How does an antibody hold a surface where charged side chains sit beside small nonpolar patches? This site on a DUF3253 domain-containing protein from Bradyrhizobium combines an arginine-rich helix, scattered acidic residues and a loop bearing histidine and proline. A binder has to find partners for the charges while also covering the hydrocarbon between them.

Target sequence: MKNPSPGMRRALRQAQLYGHLLVRNDRLYYPGGNHPICSVQVAREMVRSGWLRSQGGEYEITPEGQFAAETELSR

Starting antibody Fv: VH: QVQLVQSGAEVKKPGASVKVSCKASGYTSTNYLMNWVRQAPGQGLEWMGDINFYSGVTQYDKKFQGRVTMTRDTSISTAYMELSRLRSDDTAVYYCARDPLILTEDNTLVVWGQGTTVTVSS VL: DIQMTQSPSFLSASVGDRVTITCRASQGISTELAWYQQKPEKAPKRLIYAADTLESGVPSRFSGSGSGTEFTLTISSLQPEDFATYYCQQDWSYPLTFGQGTKLEIK

Every structure and outcome here reflects a computed picture of the interface, and none comes from an experiment. Residues are numbered sequentially along each chain, without an antibody numbering scheme.

At the start, heavy-chain loops face target R9, R10 and R13, while the light chain reaches target P6, R27 and the stretch from P36 to E45. Each design is made from, and compared with, the best so far, called the working design.

Light-chain W92Y and Y94G go in together, and computed binding goes up. In CDR-L3, the tryptophan lies against target M1, M8 and E45; the tyrosine replacing it hydrogen-bonds to Q41 and E45 and rests on V42. The glycine gives up the old contacts with target P6 and R9. The new hydrogen bonds may outweigh that loss, but neither swap can be credited separately. Both enter the working design.

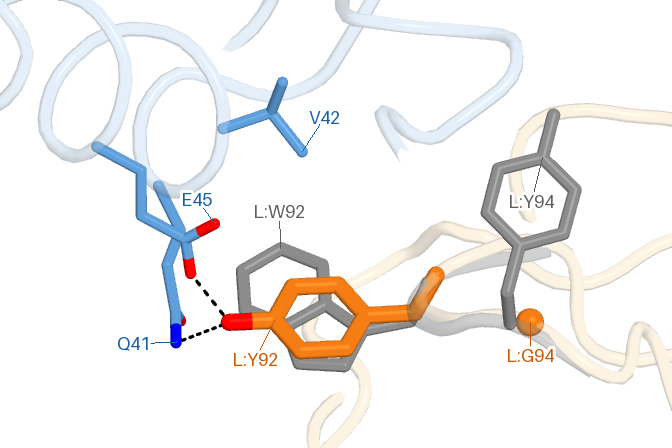
Light-chain W92Y and Y94G near target Q41, V42 and E45, with the old binder laid onto the new pose, old side chains gray, new ones orange and target residues blue. Each close-up shows one of several predicted models, with close polar atoms joined by dashes; the text follows the consensus of the predictions, so the two can differ.

Heavy-chain Y54D is disfavored by the calculation. This CDR-H2 tyrosine leans on target L73 and hydrogen-bonds to its backbone, whereas aspartate finds no lasting partner. The binder shifts, forming some new contacts but losing those of heavy-chain L33 with target P6 and R9. The ring probably helps position this edge of the interface, and it stays.

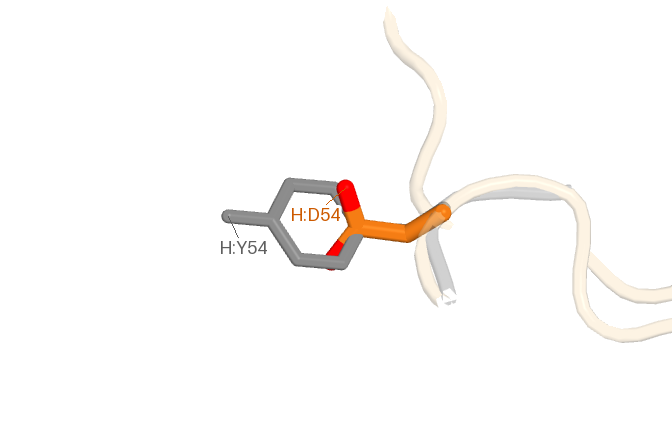
Heavy-chain Y54D, with the old binder overlaid on the new pose and no target residue near enough to draw.

With heavy-chain L101V, predicted affinity is far lower. The CDR-H3 leucine lies along target R9 and R10, and with valine the binder cannot be placed reliably. Arginine offers a hydrocarbon stem beneath its charged tip, which the shorter, beta-branched valine may struggle to reach. The working design keeps leucine.

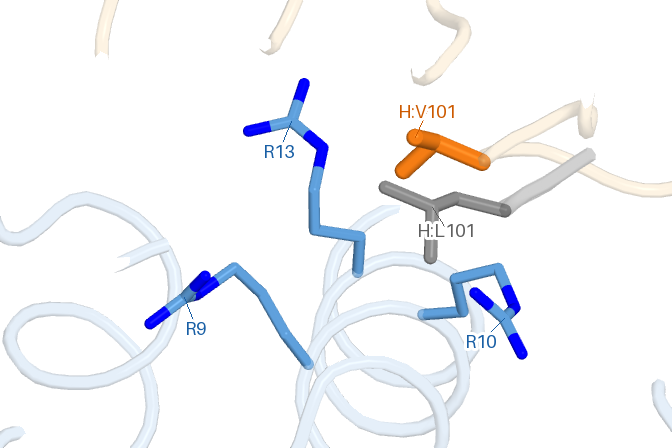
Heavy-chain L101V beside target R9, R10 and R13.

Pairing heavy-chain I102S with light-chain T53W sends computed binding sharply down. Beforehand, the CDR-H3 isoleucine covers target R13 and the CDR-L2 threonine meets target P36; afterward, there is no dependable pose to inspect. Lost nonpolar contact, crowding by tryptophan, or both could be responsible. Neither swap is kept.

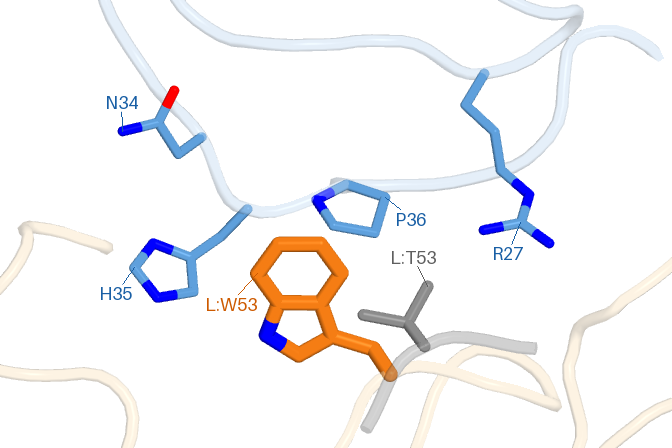
Light-chain T53W with target R27, N34, H35 and P36.

Light-chain T31Y is favored by the calculation. Threonine at this CDR-L1 position touches target R27, while tyrosine extends across both D26 and R27. A broad ring with a polar tip plausibly suits these charged neighbors, covering more surface without adding a charge of its own. The swap joins the working design.

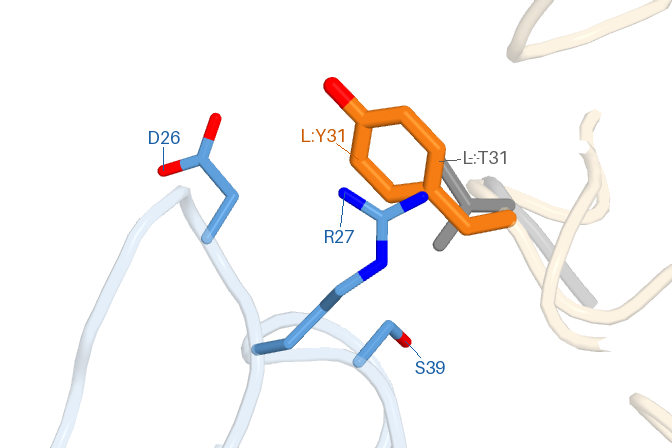
Light-chain T31Y next to target D26, R27 and S39.

A design combining heavy-chain L101V and light-chain Y92W has much lower predicted affinity. Valine only grazes the target's arginine-rich helix, and tryptophan settles on target S5, abandoning the tyrosine's hydrogen bonds to Q41 and E45. The whole pose moves. Since the valine swap was already very costly alone, the tryptophan's share is unclear. Both are dropped.

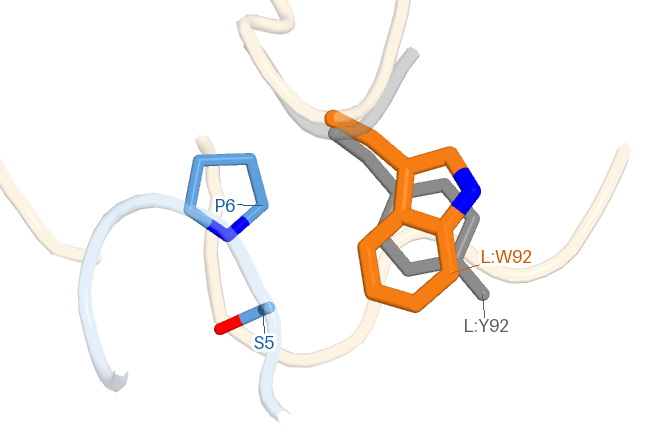
Light-chain Y92W near target S5 and P6, with the old binder superimposed on the new pose.

Heavy-chain E105S together with light-chain Y31N is strongly disfavored by the calculation. The CDR-H3 glutamate uses its side chain and backbone to hydrogen-bond with the target loop at Y30, N34 and H35, which serine scarcely reaches. Asparagine still meets target R27 but leaves D26. Either loss could matter, and the working design is unchanged.

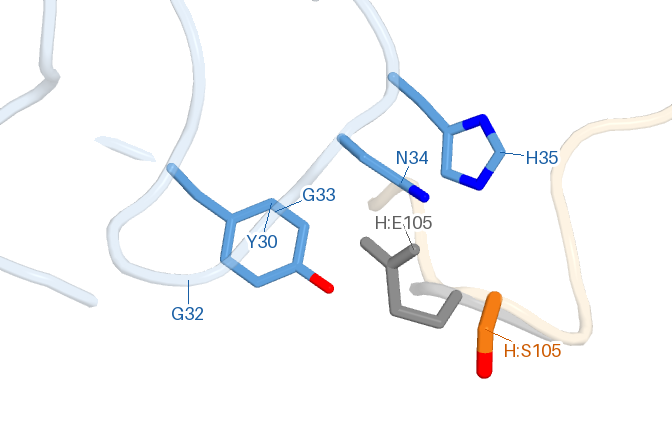
Heavy-chain E105S alongside target Y30 and G32 through H35.

With light-chain Y31S alone, computed binding goes down steeply. Where tyrosine covers target D26 and R27, serine makes only glancing contact with R27 and S39. Both side chains carry a hydroxyl, so the ring's reach and surface appear to be what counts. Tyrosine stays.

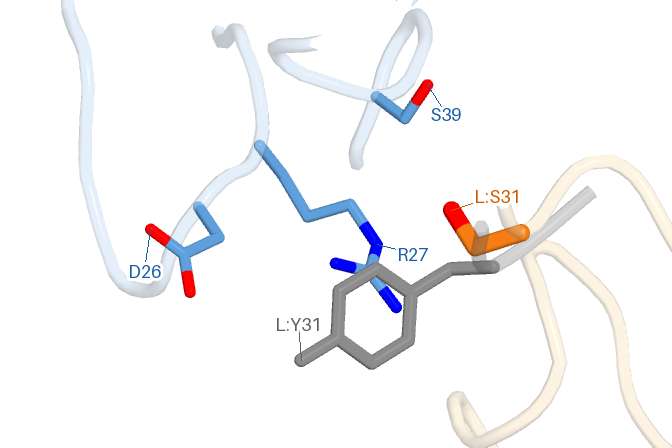
Light-chain Y31S with target D26, R27 and S39.

Light-chain A50D lowers predicted affinity. The CDR-L2 alanine rests on target P36 and hydrogen-bonds through its backbone to R27. Aspartate preserves both interactions and adds a salt bridge to R27, although light-chain E32 stops packing against target S39. The contacts do not readily explain the decline; one possibility is the cost of removing water from a carboxylate. Alanine is retained.

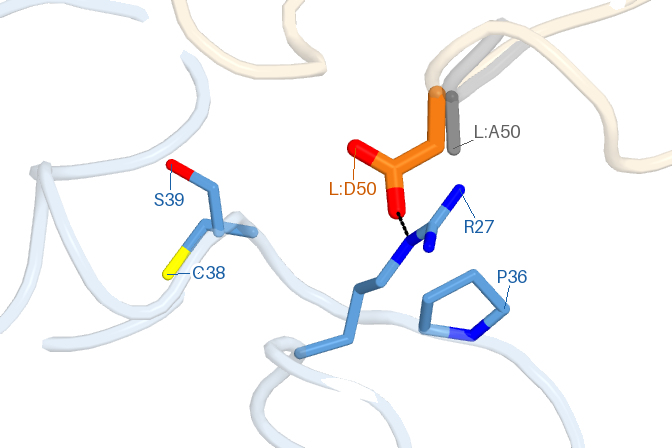
Light-chain A50D among target R27, P36, C38 and S39.

The framework swap light-chain Y49L is heavily disfavored by the calculation. Tyrosine hydrogen-bonds to target H35 and sits against P36; leucine touches both but cannot supply that bond. Heavy-chain E105 also loses its bond to the backbone of target N34, while light-chain Y31 gains one to target D26. Nonpolar contact alone seems insufficient at this loop, and the swap is set aside.

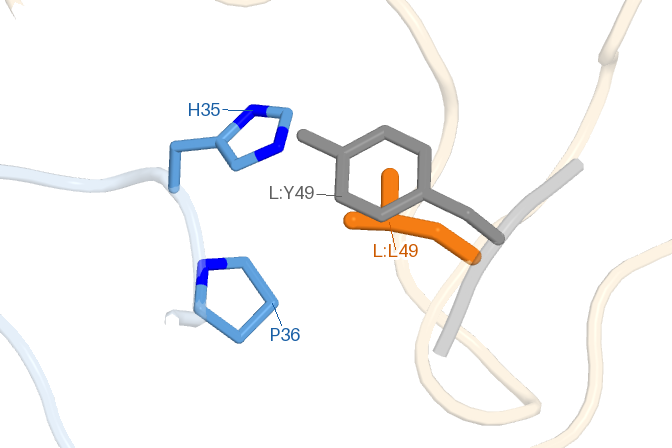
Light-chain Y49L against target H35 and P36.

When heavy-chain N31Y and V57E are combined, computed binding goes down. In CDR-H1, a hydrogen bond to target R13 gives way to ring contact with R13 and L73. In CDR-H2, valine's contact with target E72 is exchanged for a salt bridge to R75, and heavy-chain N52 no longer packs against E72. The new interactions apparently fail to repay the old, though either swap could be responsible. Neither carries forward.

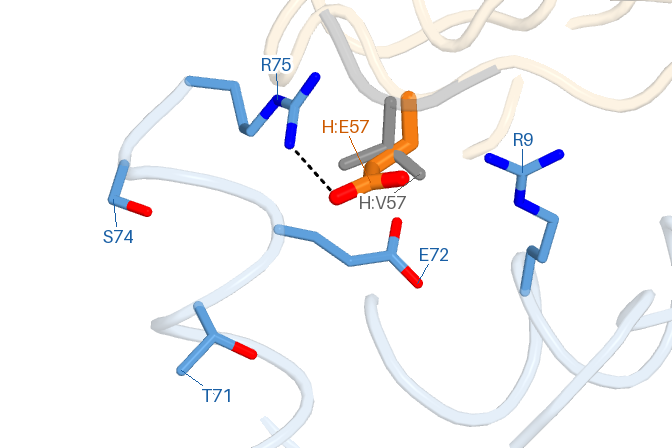
Heavy-chain V57E with target R9, T71, E72, S74 and R75.

Heavy-chain L103K gives far lower predicted affinity. The CDR-H3 leucine nestles against target R10 and I37, with a backbone hydrogen bond to Q14. Lysine touches R10 and H35 but brings a positive charge close to that arginine, and heavy-chain E105 loses its bonds to target Y30 and N34. Repulsion likely unsettles the neighboring part of CDR-H3. The leucine remains.

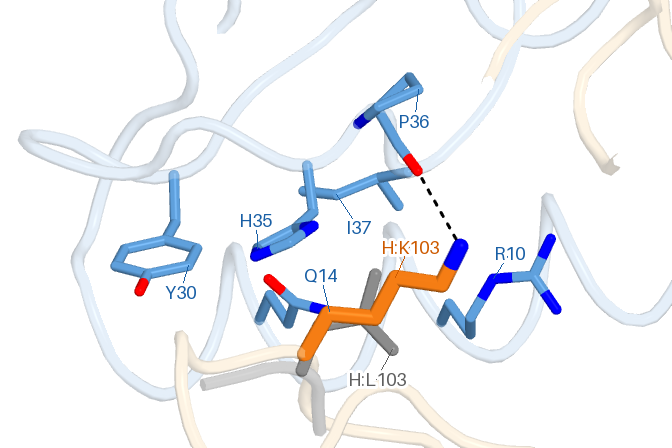
Heavy-chain L103K amid target R10, Q14, Y30, H35 and I37.

The calculation disfavors a design carrying heavy-chain V57S and light-chain D91W. Serine merely brushes target E72 and R75, where valine sits against E72. In CDR-L3, tryptophan contacts target P6 just as aspartate does, but removes a negative charge near R10. Thinner packing or poorer charge balance could explain the result, and both swaps are left out.

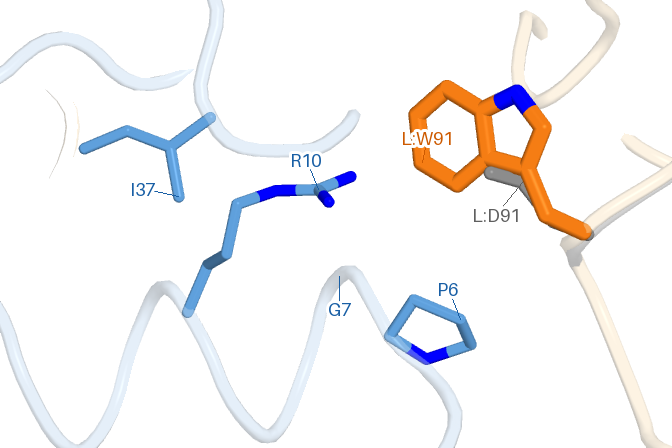
Light-chain D91W near target P6, G7, R10 and I37.

With heavy-chain N52D, predicted affinity is higher. The CDR-H2 asparagine hydrogen-bonds to target E72, whereas aspartate forms salt bridges with R9 and R13. Heavy-chain D50 gives up its own bridge to target R9, and light-chain Y31 gains a hydrogen bond to target D26. The likely benefit is a charge placed between arginines with almost no change in size. This becomes the working design.

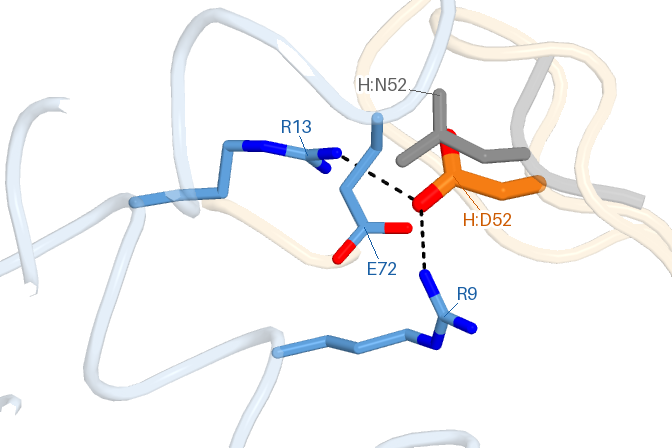
Heavy-chain N52D with target R9, R13 and E72.

Light-chain Y31D brings computed binding down by a wide margin. Aspartate forms a salt bridge with target R27 but forfeits the tyrosine's hydrogen bond to D26 and its coverage of D26, R27 and S39. The bridge from light-chain D91 to target R10 also disappears. As with serine, the missing ring is a plausible cause, perhaps compounded by repulsion from target D26. The swap is not kept.

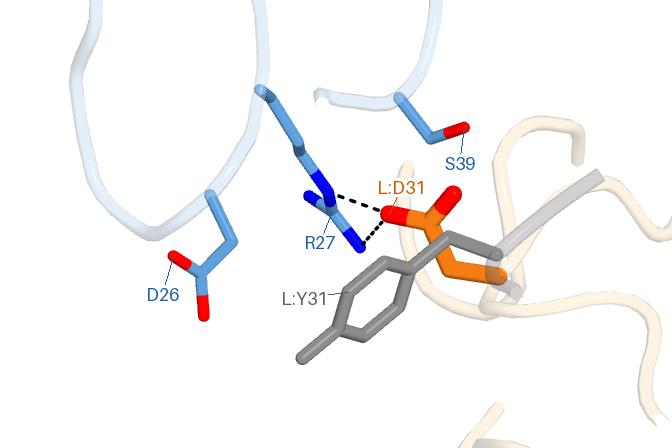
Light-chain Y31D beside target D26, R27 and S39.

The best design overall carries heavy-chain N52D and light-chain T31Y, W92Y and Y94G, and its predicted affinity is far higher than that of the starting antibody.

Final sequence: VH: QVQLVQSGAEVKKPGASVKVSCKASGYTSTNYLMNWVRQAPGQGLEWMGDIDFYSGVTQYDKKFQGRVTMTRDTSISTAYMELSRLRSDDTAVYYCARDPLILTEDNTLVVWGQGTTVTVSS VL: DIQMTQSPSFLSASVGDRVTITCRASQGISYELAWYQQKPEKAPKRLIYAADTLESGVPSRFSGSGSGTEFTLTISSLQPEDFATYYCQQDYSGPLTFGQGTKLEIK

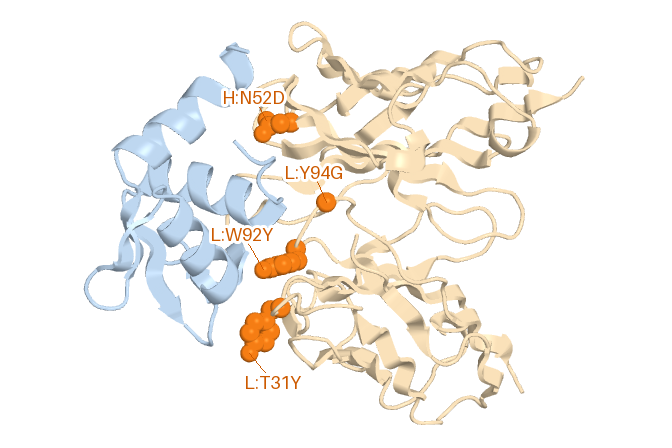
The whole final complex, with the target pale blue, the binder pale orange and the side chains that differ from the start as orange spheres.

For the target's arginine-rich helix, the predictions favor acids at the charged tips and nonpolar side chains along the stems. Heavy-chain D52 pairs with target R9 and R13, while heavy-chain D99 and light-chain D91 pair with target R10. Heavy-chain L101, I102 and L103 provide the packing, with leucine strongly preferred over valine at 101 and over lysine at 103.

Around that core, they favor tyrosines that can both pack and hydrogen-bond: light-chain Y31 at target D26 and R27, and light-chain Y49 at target H35 and P36. Heavy-chain Y54 is also preferred over aspartate. Light-chain Y92 at target Q41 and E45, and heavy-chain E105 at target Y30 and N34, look worth preserving, though their evidence comes from paired swaps.

The predictions argue against shrinking these packing residues, putting positive charge near target R10, or adding an acid simply because an arginine is close. New salt bridges to target R27 and R75 appear in disfavored designs. The acid that raises computed binding matches the size of the residue it replaces, reaches both R9 and R13 on the target, and leaves the surrounding packing largely intact.